The target is a putative bacterial tRNA (cytidine(34)-2'-O)-methyltransferase.

Target sequence: MRIVLFEPEIPPNTGNIARLCAATETPLHLIEPLGFSVDDKHLKRAGLDYWPHVNVVVHPNFEHFITSIQPSRLVMATTKASTAHHVFQFEPDDAIVMGPETRGLSDSMLEKSDHRVRIPIWGQVRSLNLSTATGILLYEALRQTDLIPS

Starting minibinder: GIEQFSPEDQELQRLILDSAPRVMPRFTPESAENYLEQVRLYYEDQGGNPDALEELKRLIREEWAGVLARRAQ

All structures and outcomes here are computed, not measured, with each edit judged by how its predicted interface scores.

The first variant, S31E/D45N, is a better predicted binder than the start. On binder helix 2, S31 only grazes target T102, while the longer glutamate lies against both T102 and R103, whose positive charge may suit it. N45 loses the aspartate's faint contact with target N129. The edits are not tested separately, and both carry forward.

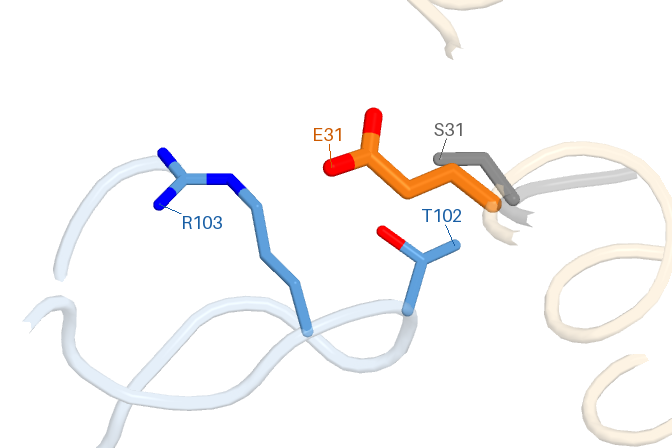
S31E beside target T102 and R103, with the old side chain gray, the new one orange and target residues blue. Here and below, any dashes link polar atoms that lie close in one sampled model; a bond that most other predictions lack is treated as absent in the text.

E31L/Q38G is far inferior by the score to the best design so far. Leucine keeps the contact with target T102 but loses R103. Glycine gives up the glutamine's packing against target E101, and its backbone hydrogen-bonds to target N16. The binder shifts, taking its L12 and L15 off target P12. Neither edit is kept.

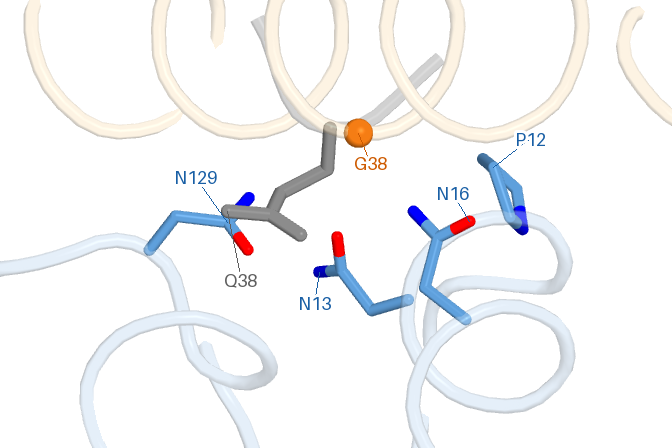
Q38G with target P12, N13, N16 and N129, the old binder overlaid on the new pose.

With S19I/V39Y, the modelled interface deteriorates sharply. Binder S19, on helix 1, sits against target P11 and hydrogen-bonds to the backbone of E9 and G35, which an isoleucine side chain cannot do. Tyrosine adds bulk where binder V39 just reaches target I10. Either could be disruptive, but the variant cannot be placed reliably, so its contacts are unknown.

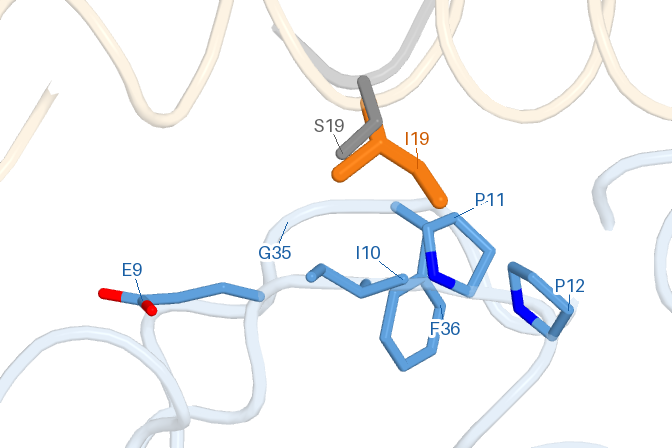
S19I overlaid on the earlier pose, with target E9, I10, P11, P12, G35 and F36.

E31M/V39A is a much poorer predicted binder. Methionine still rests on target T102 and R103, and alanine, like valine, skims target I10. Binder L12 loses its contact with target P12, but otherwise the contacts do little to explain so large a drop.

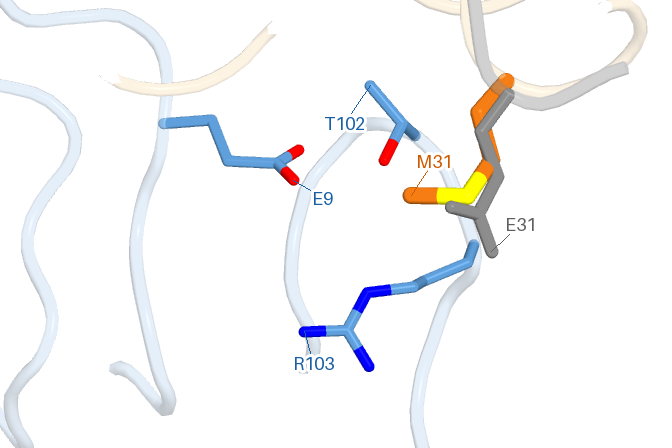
E31M beside target E9, T102 and R103.

S19V/Y35M is predicted to destabilize the complex greatly. Valine removes the hydroxyl next to the target backbone at E9 and G35, and methionine replaces a ring that lies against target I10 and T102. Both losses are plausible causes, though there is no dependable pose to check them in.

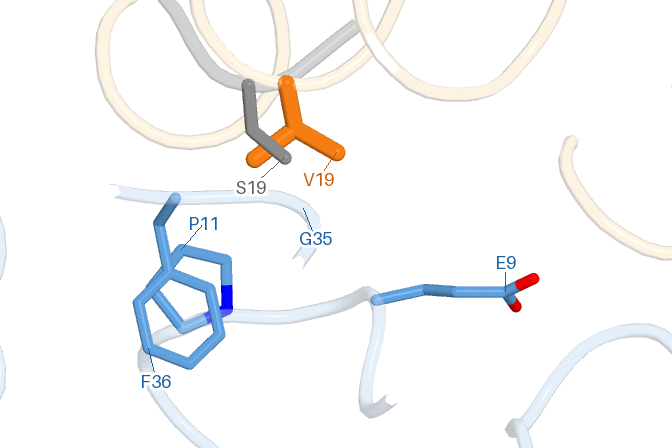
S19V with target E9, P11, G35 and F36.

Y35K/Y42H is far inferior by the score. The two binder tyrosines normally cover target I10, T102 and P12. Without them the binder docks differently, with K35 at target P52 and N55, and its new H42 at target W51 and P52. This suggests that one or both rings help hold it at the original site.

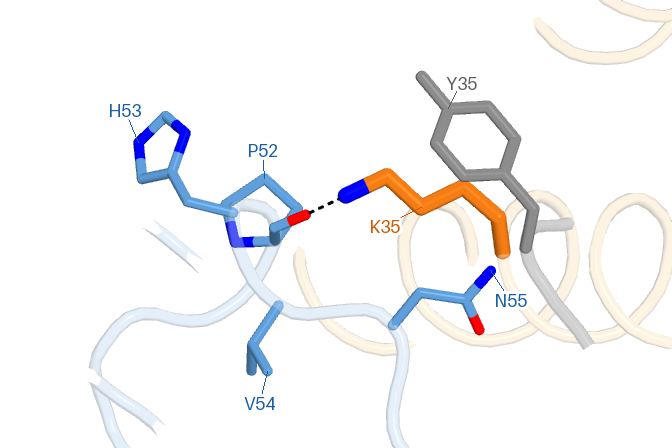
Y35K with target P52, H53, V54 and N55, the old binder overlaid on the new pose.

E11D/L15F is a poorer predicted binder. Aspartate preserves the salt bridge to target R45, and phenylalanine meets the same target residues as leucine: P11, P12, H42 and L43. Binder R22 does come off target G35, so helix 1 may fit less well, but the contacts give no clear cause.

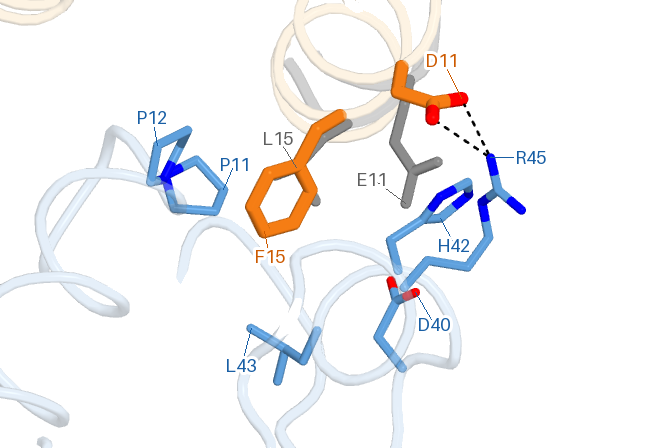
L15F and E11D with target P11, P12, D40, H42, L43 and R45.

With R14K/Y35F, the modelled interface improves. Binder position 14 stays peripheral, trading a glancing contact with target H42 for one with R45. Phenylalanine keeps the packing against target I10 and T102, so the tyrosine hydroxyl appears dispensable. Elsewhere, binder L15 exchanges target L43 for R45 and A46, and binder D18 is no longer close to target D40, which may ease repulsion. Both edits join the best design so far.

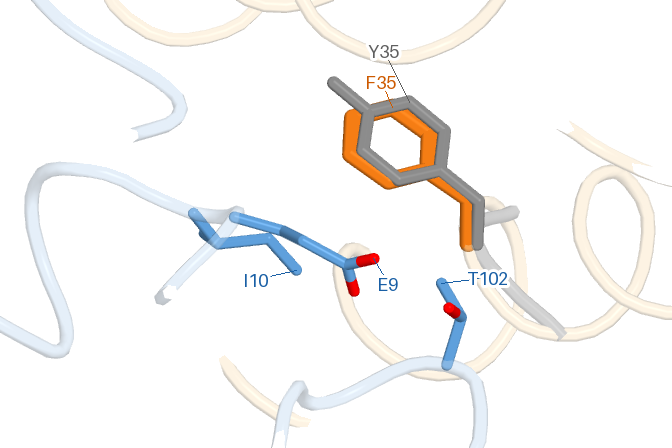
Y35F beside target E9, I10 and T102.

F27V/F35I is a much poorer predicted binder. F27, in a binder loop, lies against target E9 and T102, and binder F35 covers target I10 and T102. Shorter, branched side chains probably cannot fill the space of these rings, although the variant's placement is too uncertain to show it.

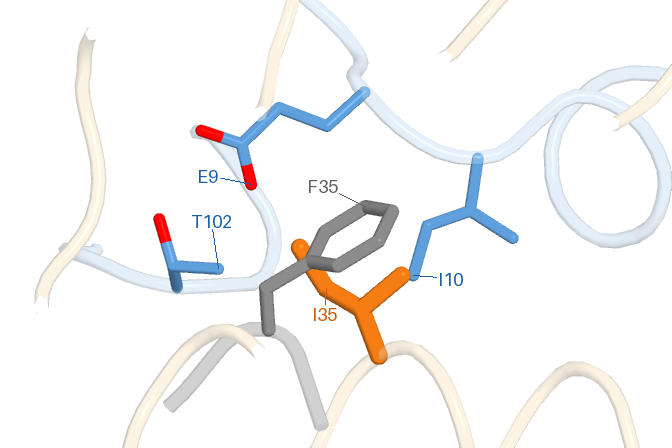
F35I with target E9, I10 and T102.

I16M/E31D is predicted to destabilize the complex substantially. Methionine keeps target P12 and adds I10, but neighboring binder L15 loses target P11 and P12. Aspartate, one carbon shorter than glutamate, now hardly reaches target T102 and R103. Packing thus thins at two separate patches, and either might account for the result.

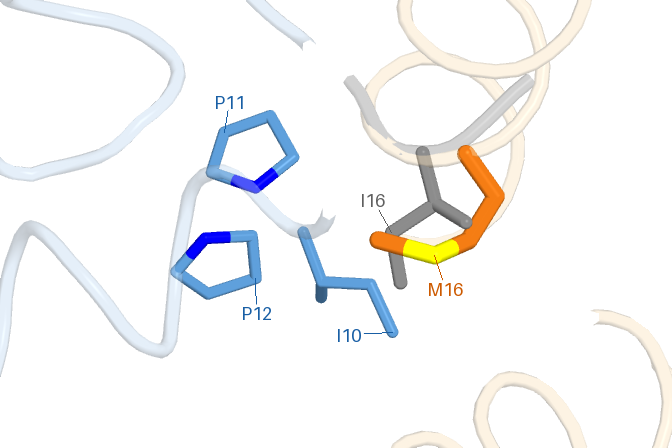
I16M beside target I10, P11 and P12.

E37D/V39I/N45D is superior by the score. Binder E37 has no lasting target contact, whereas D37 forms a salt bridge with target R126. I39 still only brushes target I10, and position 45, back to its starting aspartate, loosens its contact with target N129. The salt bridge is an appealing explanation, but it is not isolated here. All three edits carry forward.

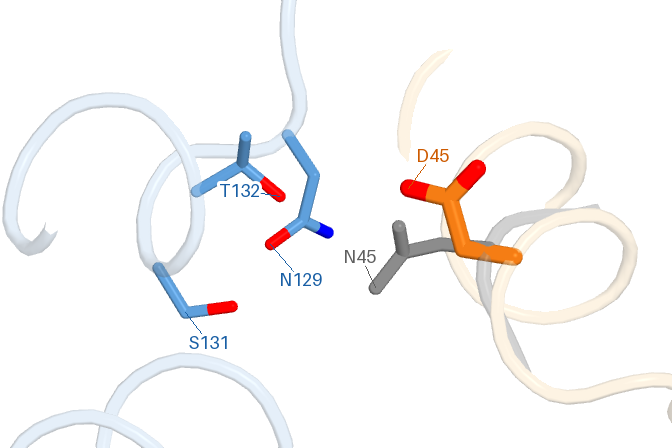
N45D with target N129, S131 and T132.

With F27H/D45H, the modelled interface deteriorates badly. H27 hydrogen-bonds to target E9 but gives up the phenylalanine's packing on E9 and T102, and binder E31 also leaves T102. H45 gains contact with target N129 and a hydrogen bond to T132. The new polar contacts apparently do not make up for the lost packing.

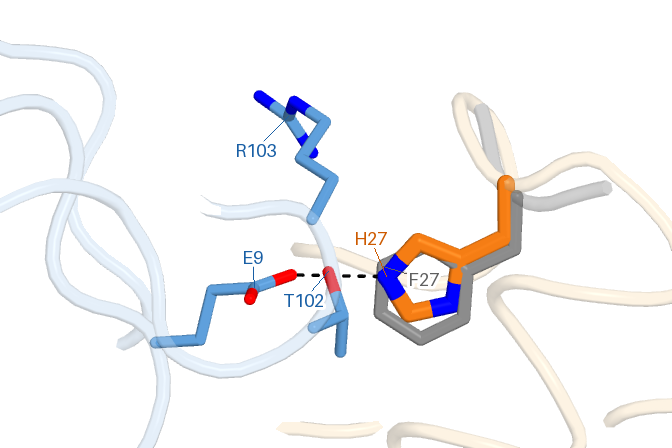
F27H beside target E9, T102 and R103.

E8K/R22A/F35M is far inferior by the score. Binder E8 has no regular partner on the target, but R22 lies along target G35 and F36, and binder F35 against target I10 and T102. No trustworthy pose emerges. Methionine at 35 has now appeared in two such variants, which hints that the ring matters.

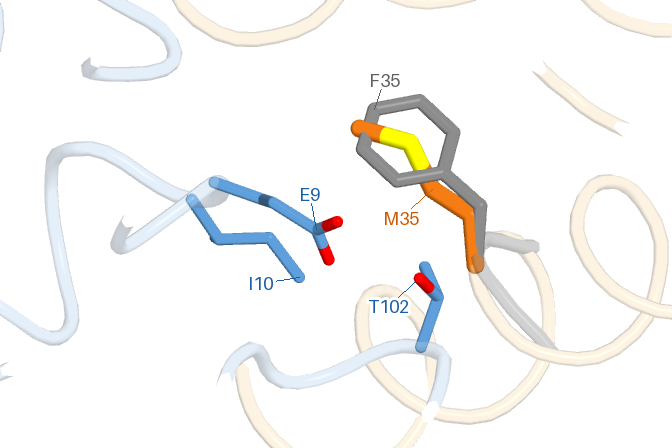
F35M with target E9, I10 and T102.

L12Y/L15A is a much poorer predicted binder. Tyrosine keeps the contact with target P12. Alanine, however, meets only target R45, where leucine spans P11, P12, H42 and L43. Uncovering this largely nonpolar patch is a likely cost, and binder R22 and R26 also lose contacts.

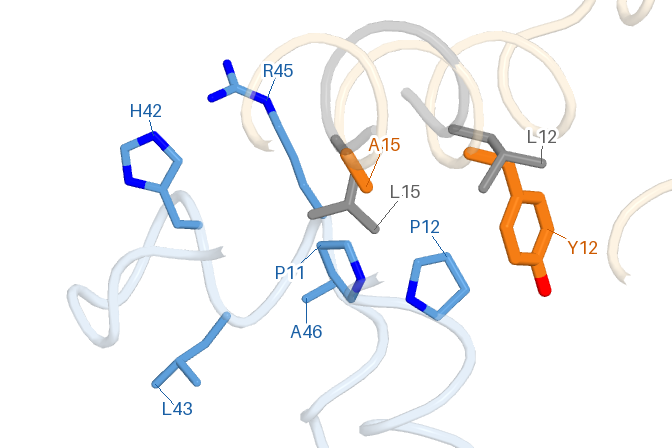
L15A and L12Y with target P11, P12, H42, L43, R45 and A46.

L12F/L15R is predicted to destabilize the complex severely. Phenylalanine stays on target P12, but arginine leaves the two target prolines for R45 and A46, hydrogen-bonding to the R45 backbone. Binder D18 takes over the salt bridge to target R45 from binder E11. Again, losing the proline contacts at position 15 may be the problem.

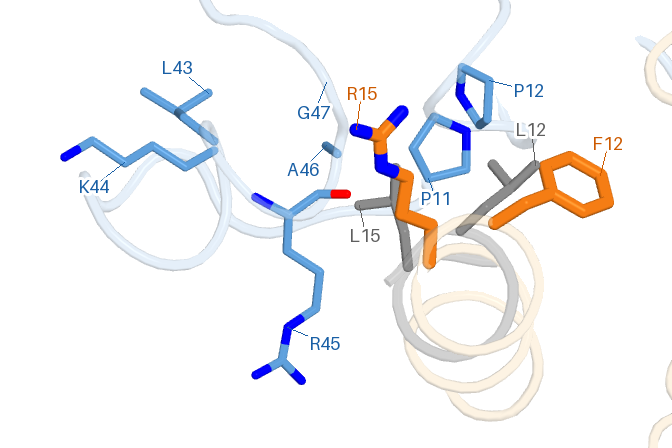
L15R and L12F with target P11, P12 and L43 through G47.

S19N/E31D/Q38Y is far inferior by the score. Asparagine leaves target G35 for F36 and hydrogen-bonds to target D40 and the S37 backbone. Tyrosine preserves the glutamine's contacts with target E101 and S127. Aspartate loses target R103, and binder F27 comes off target E9. Those losses may outweigh the added hydrogen bonds.

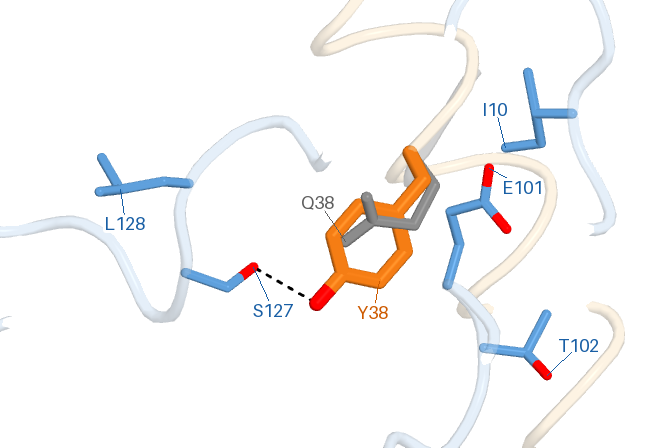
Q38Y with target I10, E101, T102, S127 and L128.

With L15F/Y42R, the modelled interface deteriorates greatly. Binder L15 and Y42 both lie against target P12, so this variant brings extra bulk and a positive charge to the same nonpolar ring. That may be a poor match, but the model offers no reliable arrangement to inspect.

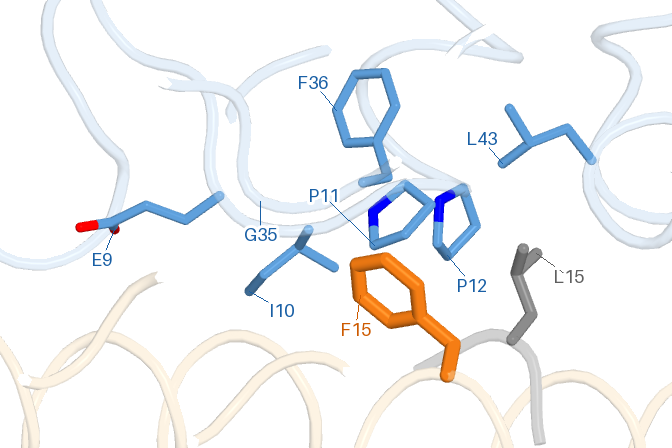
L15F overlaid on the earlier pose, with target E9 through P12, G35, F36 and L43.

L15E/E31L/F35Y is about level by the score with the best design so far. Glutamate, despite its charge, keeps target P11 and P12 and adds a hydrogen bond to the A46 backbone, though binder E11 loses its salt bridge. L31 contacts both target T102 and R103, and Y35 holds target I10 and T102. Preserving the packing may matter more at binder positions 15 and 31 than the exact residue. The edits are not adopted.

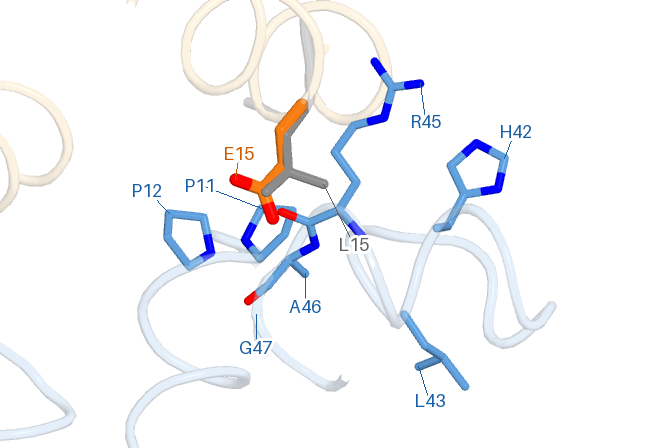
L15E with target P11, P12, H42, L43, R45, A46 and G47.

D37E/Q38G leaves the modelled interface about as good as before. The salt bridge to target R126 disappears, as do the glutamine's contacts with target E101 and S127, while binder F35 picks up target E9. The lost contacts therefore seem nonessential, which cautions against crediting D37 alone for the earlier gain or blaming Q38G alone for the earlier drop. Neither edit is kept.

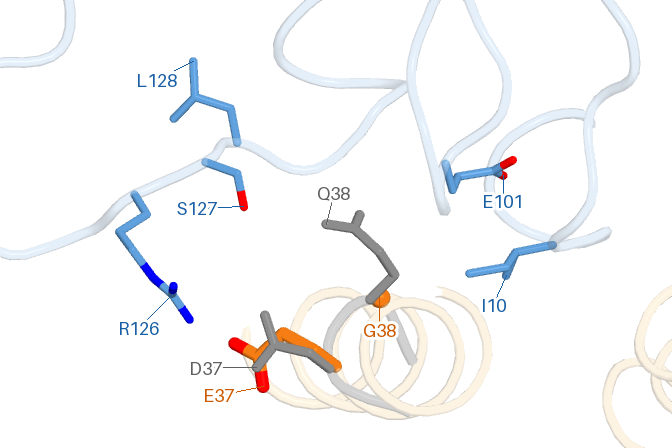
Q38G and D37E with target I10, E101, R126, S127 and L128.

The best design overall differs from the start by R14K/S31E/Y35F/E37D/V39I. It is a far better predicted binder, with a confidently modelled interface.

Final sequence: GIEQFSPEDQELQKLILDSAPRVMPRFTPEEAENFLDQIRLYYEDQGGNPDALEELKRLIREEWAGVLARRAQ

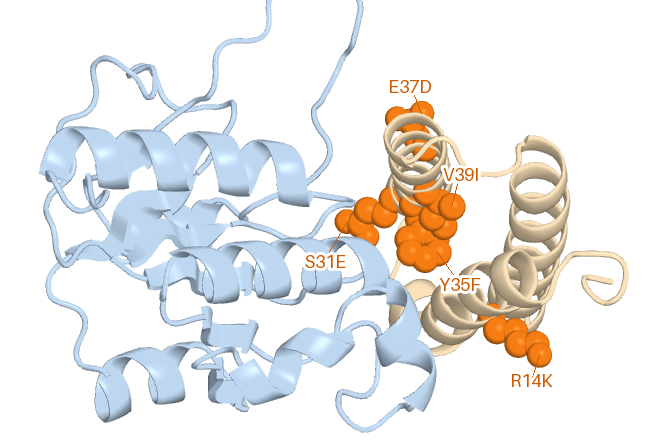
The final complex, with the target pale blue, the binder pale orange and side chains that differ from the start as orange spheres.

Since every variant combines edits, the preferences at single positions are inferences. The predictions favor a binder that covers two patches. At target P11 and P12, they favor binder L12, L15, I16 and Y42, with a small serine at 19 next to target G35. Position 15 needs to reach the prolines: leucine does, and glutamate is tolerated in one combination, whereas variants with alanine or arginine lose them. Phenylalanine can reach them, yet its variants also fare worse.

At target E9, I10 and T102, the predictions favor aromatic rings: phenylalanine at binder 27, and phenylalanine or tyrosine at 35. Binder 31 does best with glutamate spanning target T102 and R103, while leucine gives mixed results and variants with aspartate or methionine fare badly. The polar contacts of binder 37 and 38 look more negotiable. The predictions argue against enlarging binder S19, replacing the rings at 27, 35 or 42 with aliphatic, charged or histidine side chains, and trading packing for extra hydrogen bonds.